# Fitting a nanobody to a polar, loop-rich site

The target, an orphan protein from Alteromonadales, presents a site built mostly from loops, with acidic side chains and backbone polar groups beside a small hydrophobic patch on a helix. A binder has to cover the patch while compensating the polar groups for the water they lose.

Target sequence: MKASTIEFTSYSGNQTHIESINYDLDYLKVVVIADSNLRIEVCFHQPIGFRCLDEGDLLEFWASNQITSNWLLQILDSGWLAQESNRAGFLSKDTMLSEYLIKGSNECLNVLSTDKPVISLV

Starting nanobody (VHH): EVQLVESGGGLVQPGGSLRLSCAASGFTFSSRHMSWVRQAPGKGLEWVATISKSGGSADYVDSVKGRFTISRDNAKKSLYLQMNSLRAEDTAVYYCAKNLIQLGDPNSRGQGTLVTVSS

Numbering runs sequentially along each chain, without an antibody scheme. Structures and binding changes alike come from a model's prediction of each variant's interface, not from measurement. Each mutant is made from the reference, the best design up to that point.

## CDR3 and CDR1 along the acidic loop

The first replacement, L103D, changes a CDR3 leucine that only grazes target I67. Upon this change, the complex is predicted to form less readily, and the start remains the reference. The model finds no reliable pose, but burying a carboxylate beside isoleucine is a plausible cost.

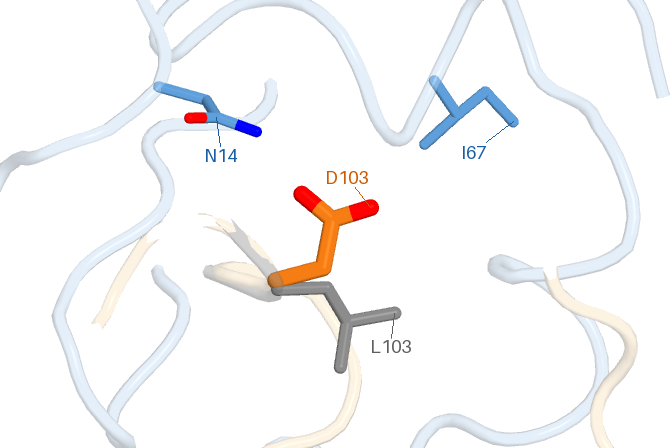
L103D near target N14 and I67, with the old side chain gray, the new one orange and target residues blue. Throughout, dashed lines are the polar contacts of just the one model drawn; the discussion ignores those that don't recur across predictions.

R32Q and I101W come together. In CDR1, R32 hydrogen-bonds to target N106; in CDR3, I101 lies against target E55, W62 and K103 and bonds to E55 through its backbone. With both in place, predicted binding is far weaker than for the reference. No convincing complex emerges. The indole may be too large, though the lost arginine could matter as much.

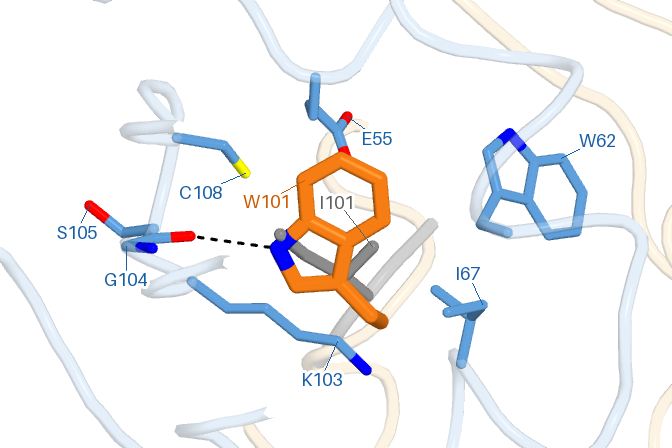
I101W among target E55, W62, K103 and their neighbours.

The next mutant pairs H33N with N99L. H33, in CDR1, rests on target G56, and N99, in CDR3, hydrogen-bonds to the backbone of target S105. The pair is a predicted loss for binding and is dropped. Its geometry is uncertain, but a leucine side chain cannot make that hydrogen bond, which may contribute.

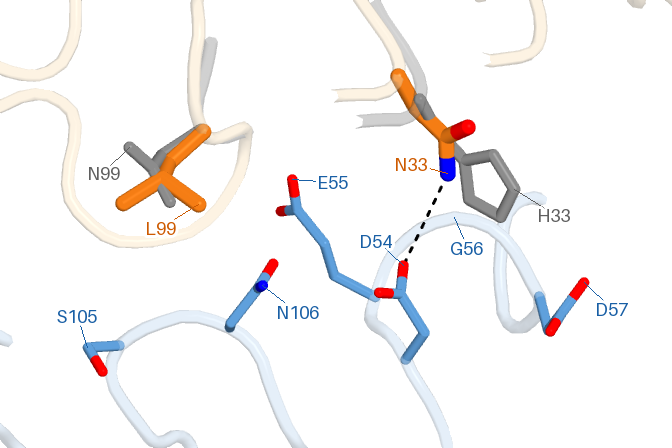
N99L and H33N beside target D54 to D57, S105 and N106.

I101A trims the side chain facing target E55, W62 and K103, while Q102R replaces a CDR3 glutamine bonded to the target backbone at N14, T16 and G104. Predicted binding goes up, and this mutant becomes the reference. A101 keeps the isoleucine's partners and adds a backbone hydrogen bond to target K103. R102 retains the N14 bond and lies along target Q15 and S105, and binder K53 gains a salt bridge to target D54. Alanine may let the loop settle closer, but neither replacement can be credited alone.

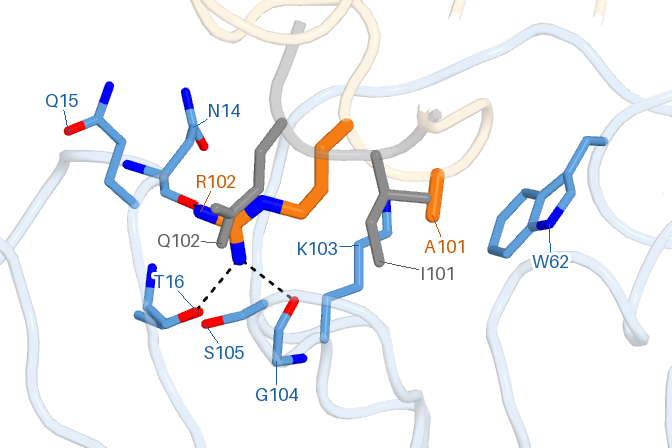
I101A and Q102R with target N14 to T16, W62 and K103 to S105.

R32S shortens an arginine that now forms salt bridges with target D54 and E55 and leans on N106. As long as it is included, the binder is expected to fall far short of the reference. The model cannot place this mutant with confidence. The single change implicates R32 directly, probably because serine lacks its reach and its several hydrogen-bond donors.

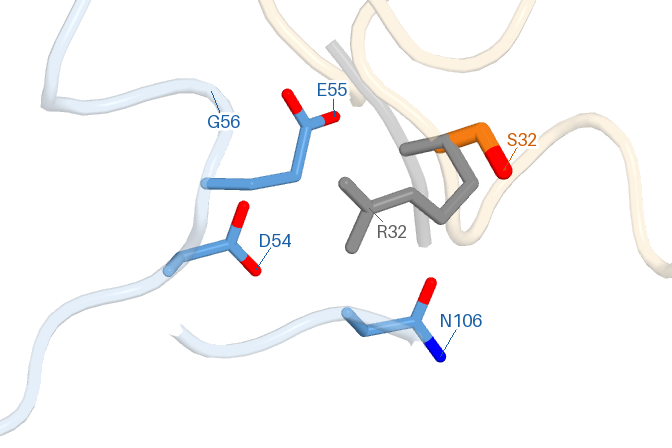
R32S facing target D54, E55, G56 and N106.

N99H and R102S alter the asparagine touching target E55 and S105 and the arginine touching target N14, Q15 and S105. With these, the modelled binder appears to hold the target much less tightly, and the reference stands. No dependable pose is available, though serine is probably too short to span the arginine's contacts.

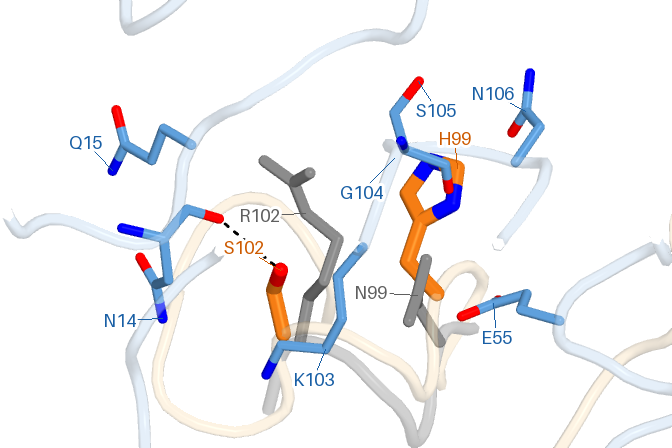
R102S and N99H with target N14, Q15, E55 and K103 to N106.

H33L replaces a histidine that now bonds to target D57 as well as covering G56. It comes with L100V, at a CDR3 leucine that meets target W62 and bonds to E55 through its backbone. The complex is predicted to form far less readily, so neither is kept. The docking is unresolved, but leucine cannot bond to D57, and valine may fall short of W62.

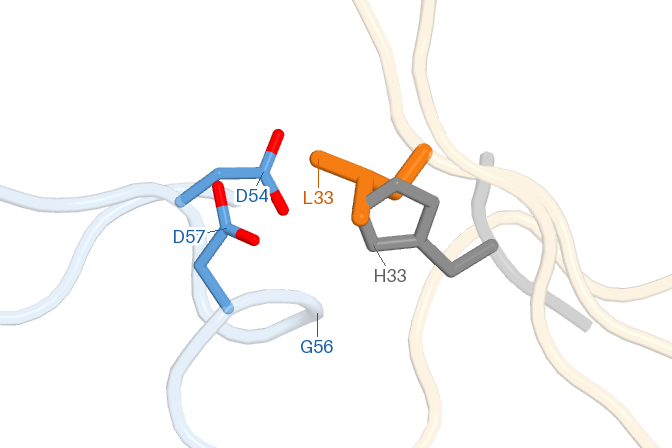
H33L next to target D54, G56 and D57.

## CDR3 between the target's loops

G104Y adds a ring at a CDR3 glycine that just brushes target S69. With it in place, computed binding is stronger than for the reference, and Y104 is carried forward. The tyrosine makes only glancing contact with target I67, T68 and S69, so the contacts hardly explain the gain. Removing glycine may stiffen the loop.

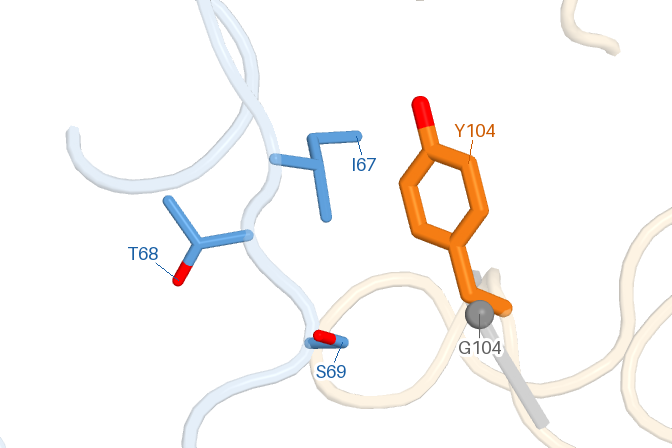
G104Y alongside target I67, T68 and S69.

N99H returns, now with R102Y. In the reference, N99 touches target E55 and S105, while R102 bonds to target N14 and T16 and lies against Q15 and S105. The pair is a large predicted loss and is set aside. H99 keeps the S105 backbone bond and Y102 bonds to the target backbone at N14 and K103, but binder A101 loses its packing against target E55, and binder L103 against target I67. The two rings may shift the loop out of its seat.

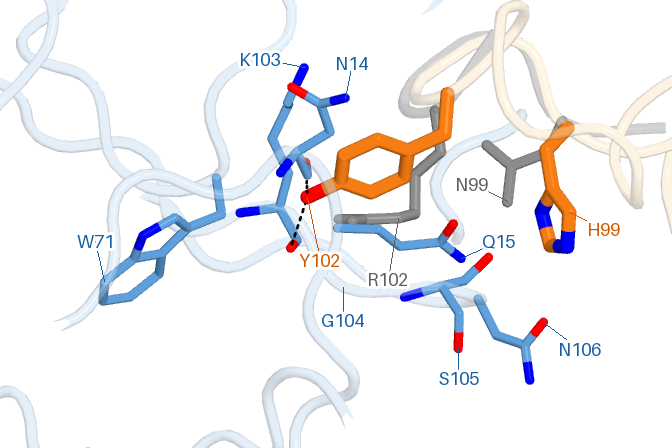
R102Y and N99H with target N14, Q15, W71 and K103 to N106.

H33R and A101Y enlarge two residues: the histidine at target G56 and D57, and the alanine that sits against target E55 and W62 with backbone bonds to E55 and K103. Predicted binding drops steeply, leaving the reference unchanged. There is no trustworthy pose, but this result and the earlier tryptophan both suggest little room at binder position 101.

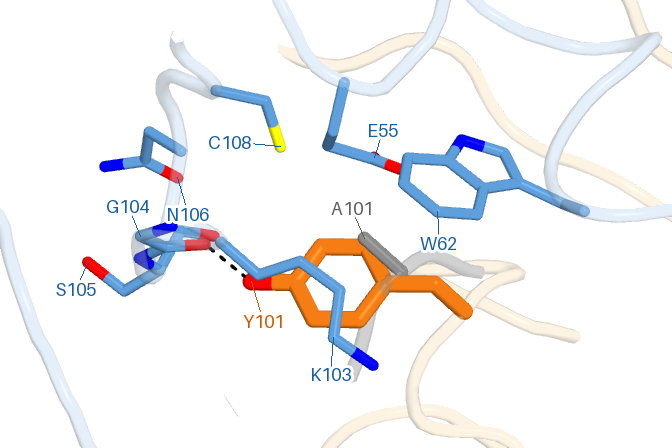
A101Y among target E55, W62, K103 and their neighbours.

A101D changes the same alanine, accompanied by R32K at the arginine bridging target D54 and E55. With both included, the binder is expected to underperform the reference by a wide margin. K32 keeps a salt bridge to E55, but D101 brings its own negative charge close to that glutamate. Binder L100 loses its backbone bond to E55, and binder N99 its bond to target S105. Repulsion is a likely cause, though the lysine may share the blame.

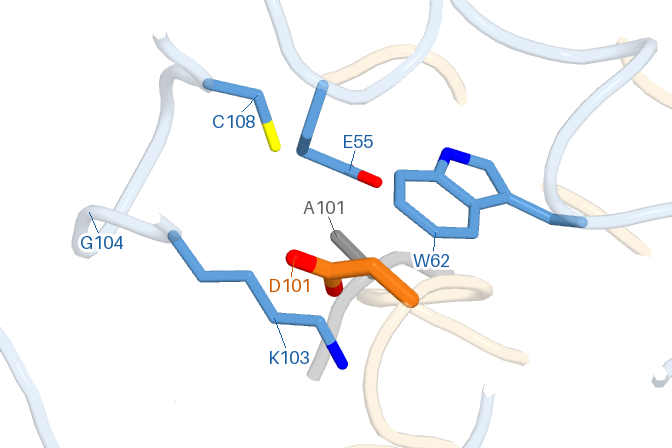
A101D with target E55, W62, K103, G104 and C108.

R32N and R102Q exchange two arginines for amides, one at target D54, E55 and N106, the other at target N14 to T16 and S105. In the model, this binder appears to bind less tightly, and the arginines stay. N32 scarcely reaches N106, whereas Q102 recovers the starting glutamine's hydrogen bonds. That points toward position 32 without isolating it.

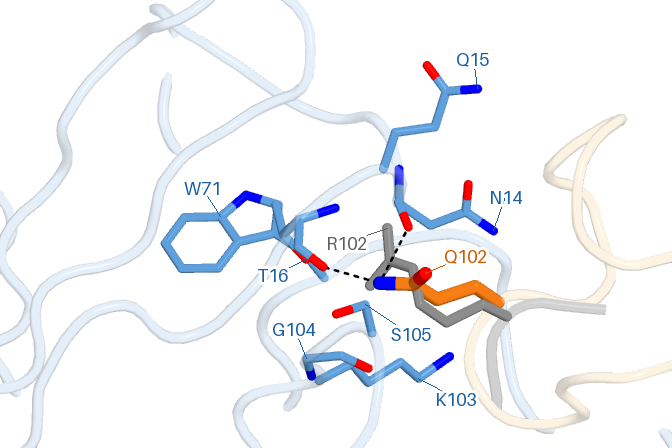
R102Q with target N14 to T16, W71 and K103 to S105.

## The flanks of the interface and the CDR3 tip

D59L changes a CDR2 aspartate that skims target L59, and Y104D changes the tyrosine skirting target I67 to S69. Upon these replacements, the complex is predicted to form less readily, and both are discarded. The new leucine does meet target L59, and D104 bonds to target N14 and touches S69. However, binder R102 loses target S105 and binder L103 loses target I67, so the added contacts may come at the expense of CDR3's fit.

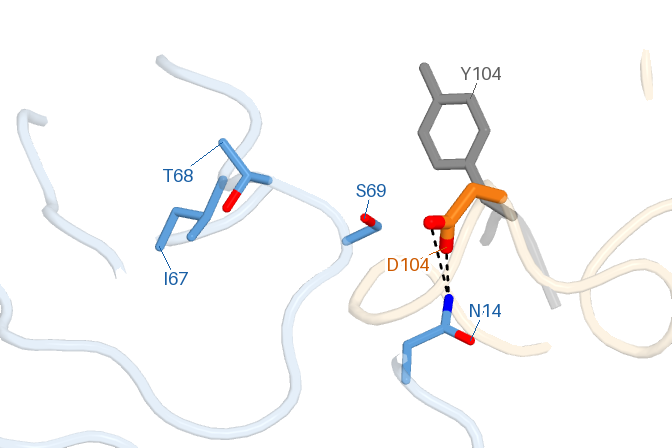
Y104D near target N14, I67, T68 and S69.

H33Y and L103F replace the histidine at target G56 and D57 and the leucine now resting on target I67. With both in place, predicted binding is stronger, making this the new reference. Y33 preserves the histidine's contacts and extends over target D54, while F103 stays on I67. Framework W47 gains packing against target L59 and W62, and binder R32 trades its salt bridges for a bond to the target's S105 backbone. Broader packing is the likely benefit, with each ring's share unknown.

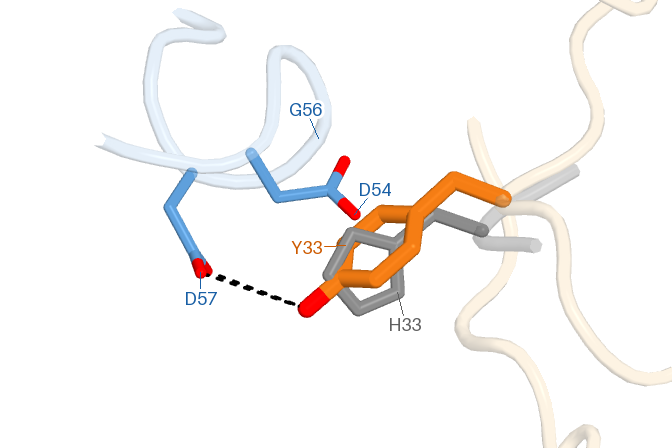
H33Y beside target D54, G56 and D57.

Y33N and R102L replace that tyrosine, at target D54, G56 and D57, and an arginine that now lies against target W71 and bonds to T16 and the backbone of G13, N14, S69 and N70. The pair is a large predicted loss for binding and is not retained. N33 touches only G56, and L102 meets target T16, K103 and G104 without hydrogen bonds. The missing polar network probably contributes.

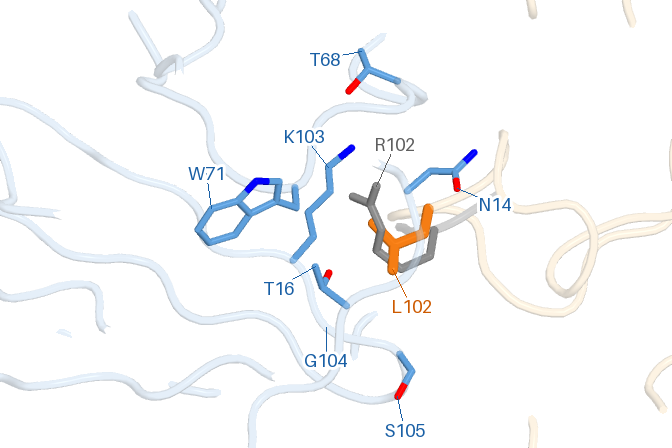
R102L among target N14, T16, T68, W71 and K103 to S105.

## What the site asks of a binder

The best design carries H33Y, I101A, Q102R, L103F and G104Y. Its interface is confidently modelled, and it is predicted to bind far better than the start.

Final sequence: EVQLVESGGGLVQPGGSLRLSCAASGFTFSSRYMSWVRQAPGKGLEWVATISKSGGSADYVDSVKGRFTISRDNAKKSLYLQMNSLRAEDTAVYYCAKNLARFYDPNSRGQGTLVTVSS

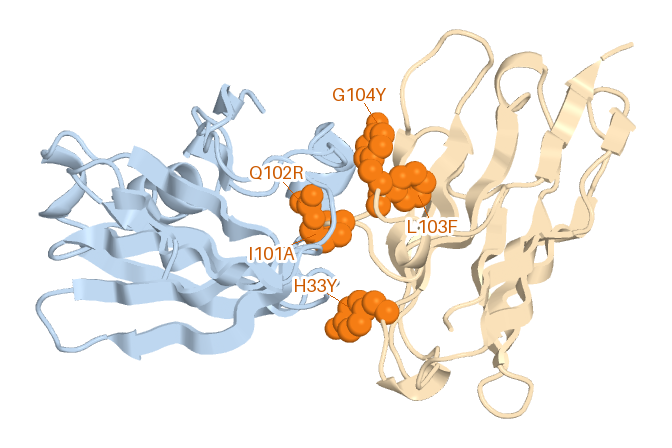
The final complex, with the target pale blue, the binder pale orange and side chains that differ from the start as orange spheres.

The predictions favor a CDR3 whose backbone bonds to target E55, with leucine at binder position 100 and a small, uncharged residue at 101 against target W62. On either side, they favor asparagine at 99 and arginine at 102 to engage the target's backbone. In CDR1, they favor arginine at 32, even without its salt bridges, and a ring at 33 that can hydrogen-bond to target D57. Aromatics at binder positions 103 and 104 suit the target's I67 to S69 loop, while framework W47 covers the helical patch.

They disfavor large rings at binder position 101, aspartate at 101, 103 or 104, and shorter substitutes for either arginine. Only L103D, R32S and G104Y are tested alone, so the other preferences rest on paired replacements and are less certain.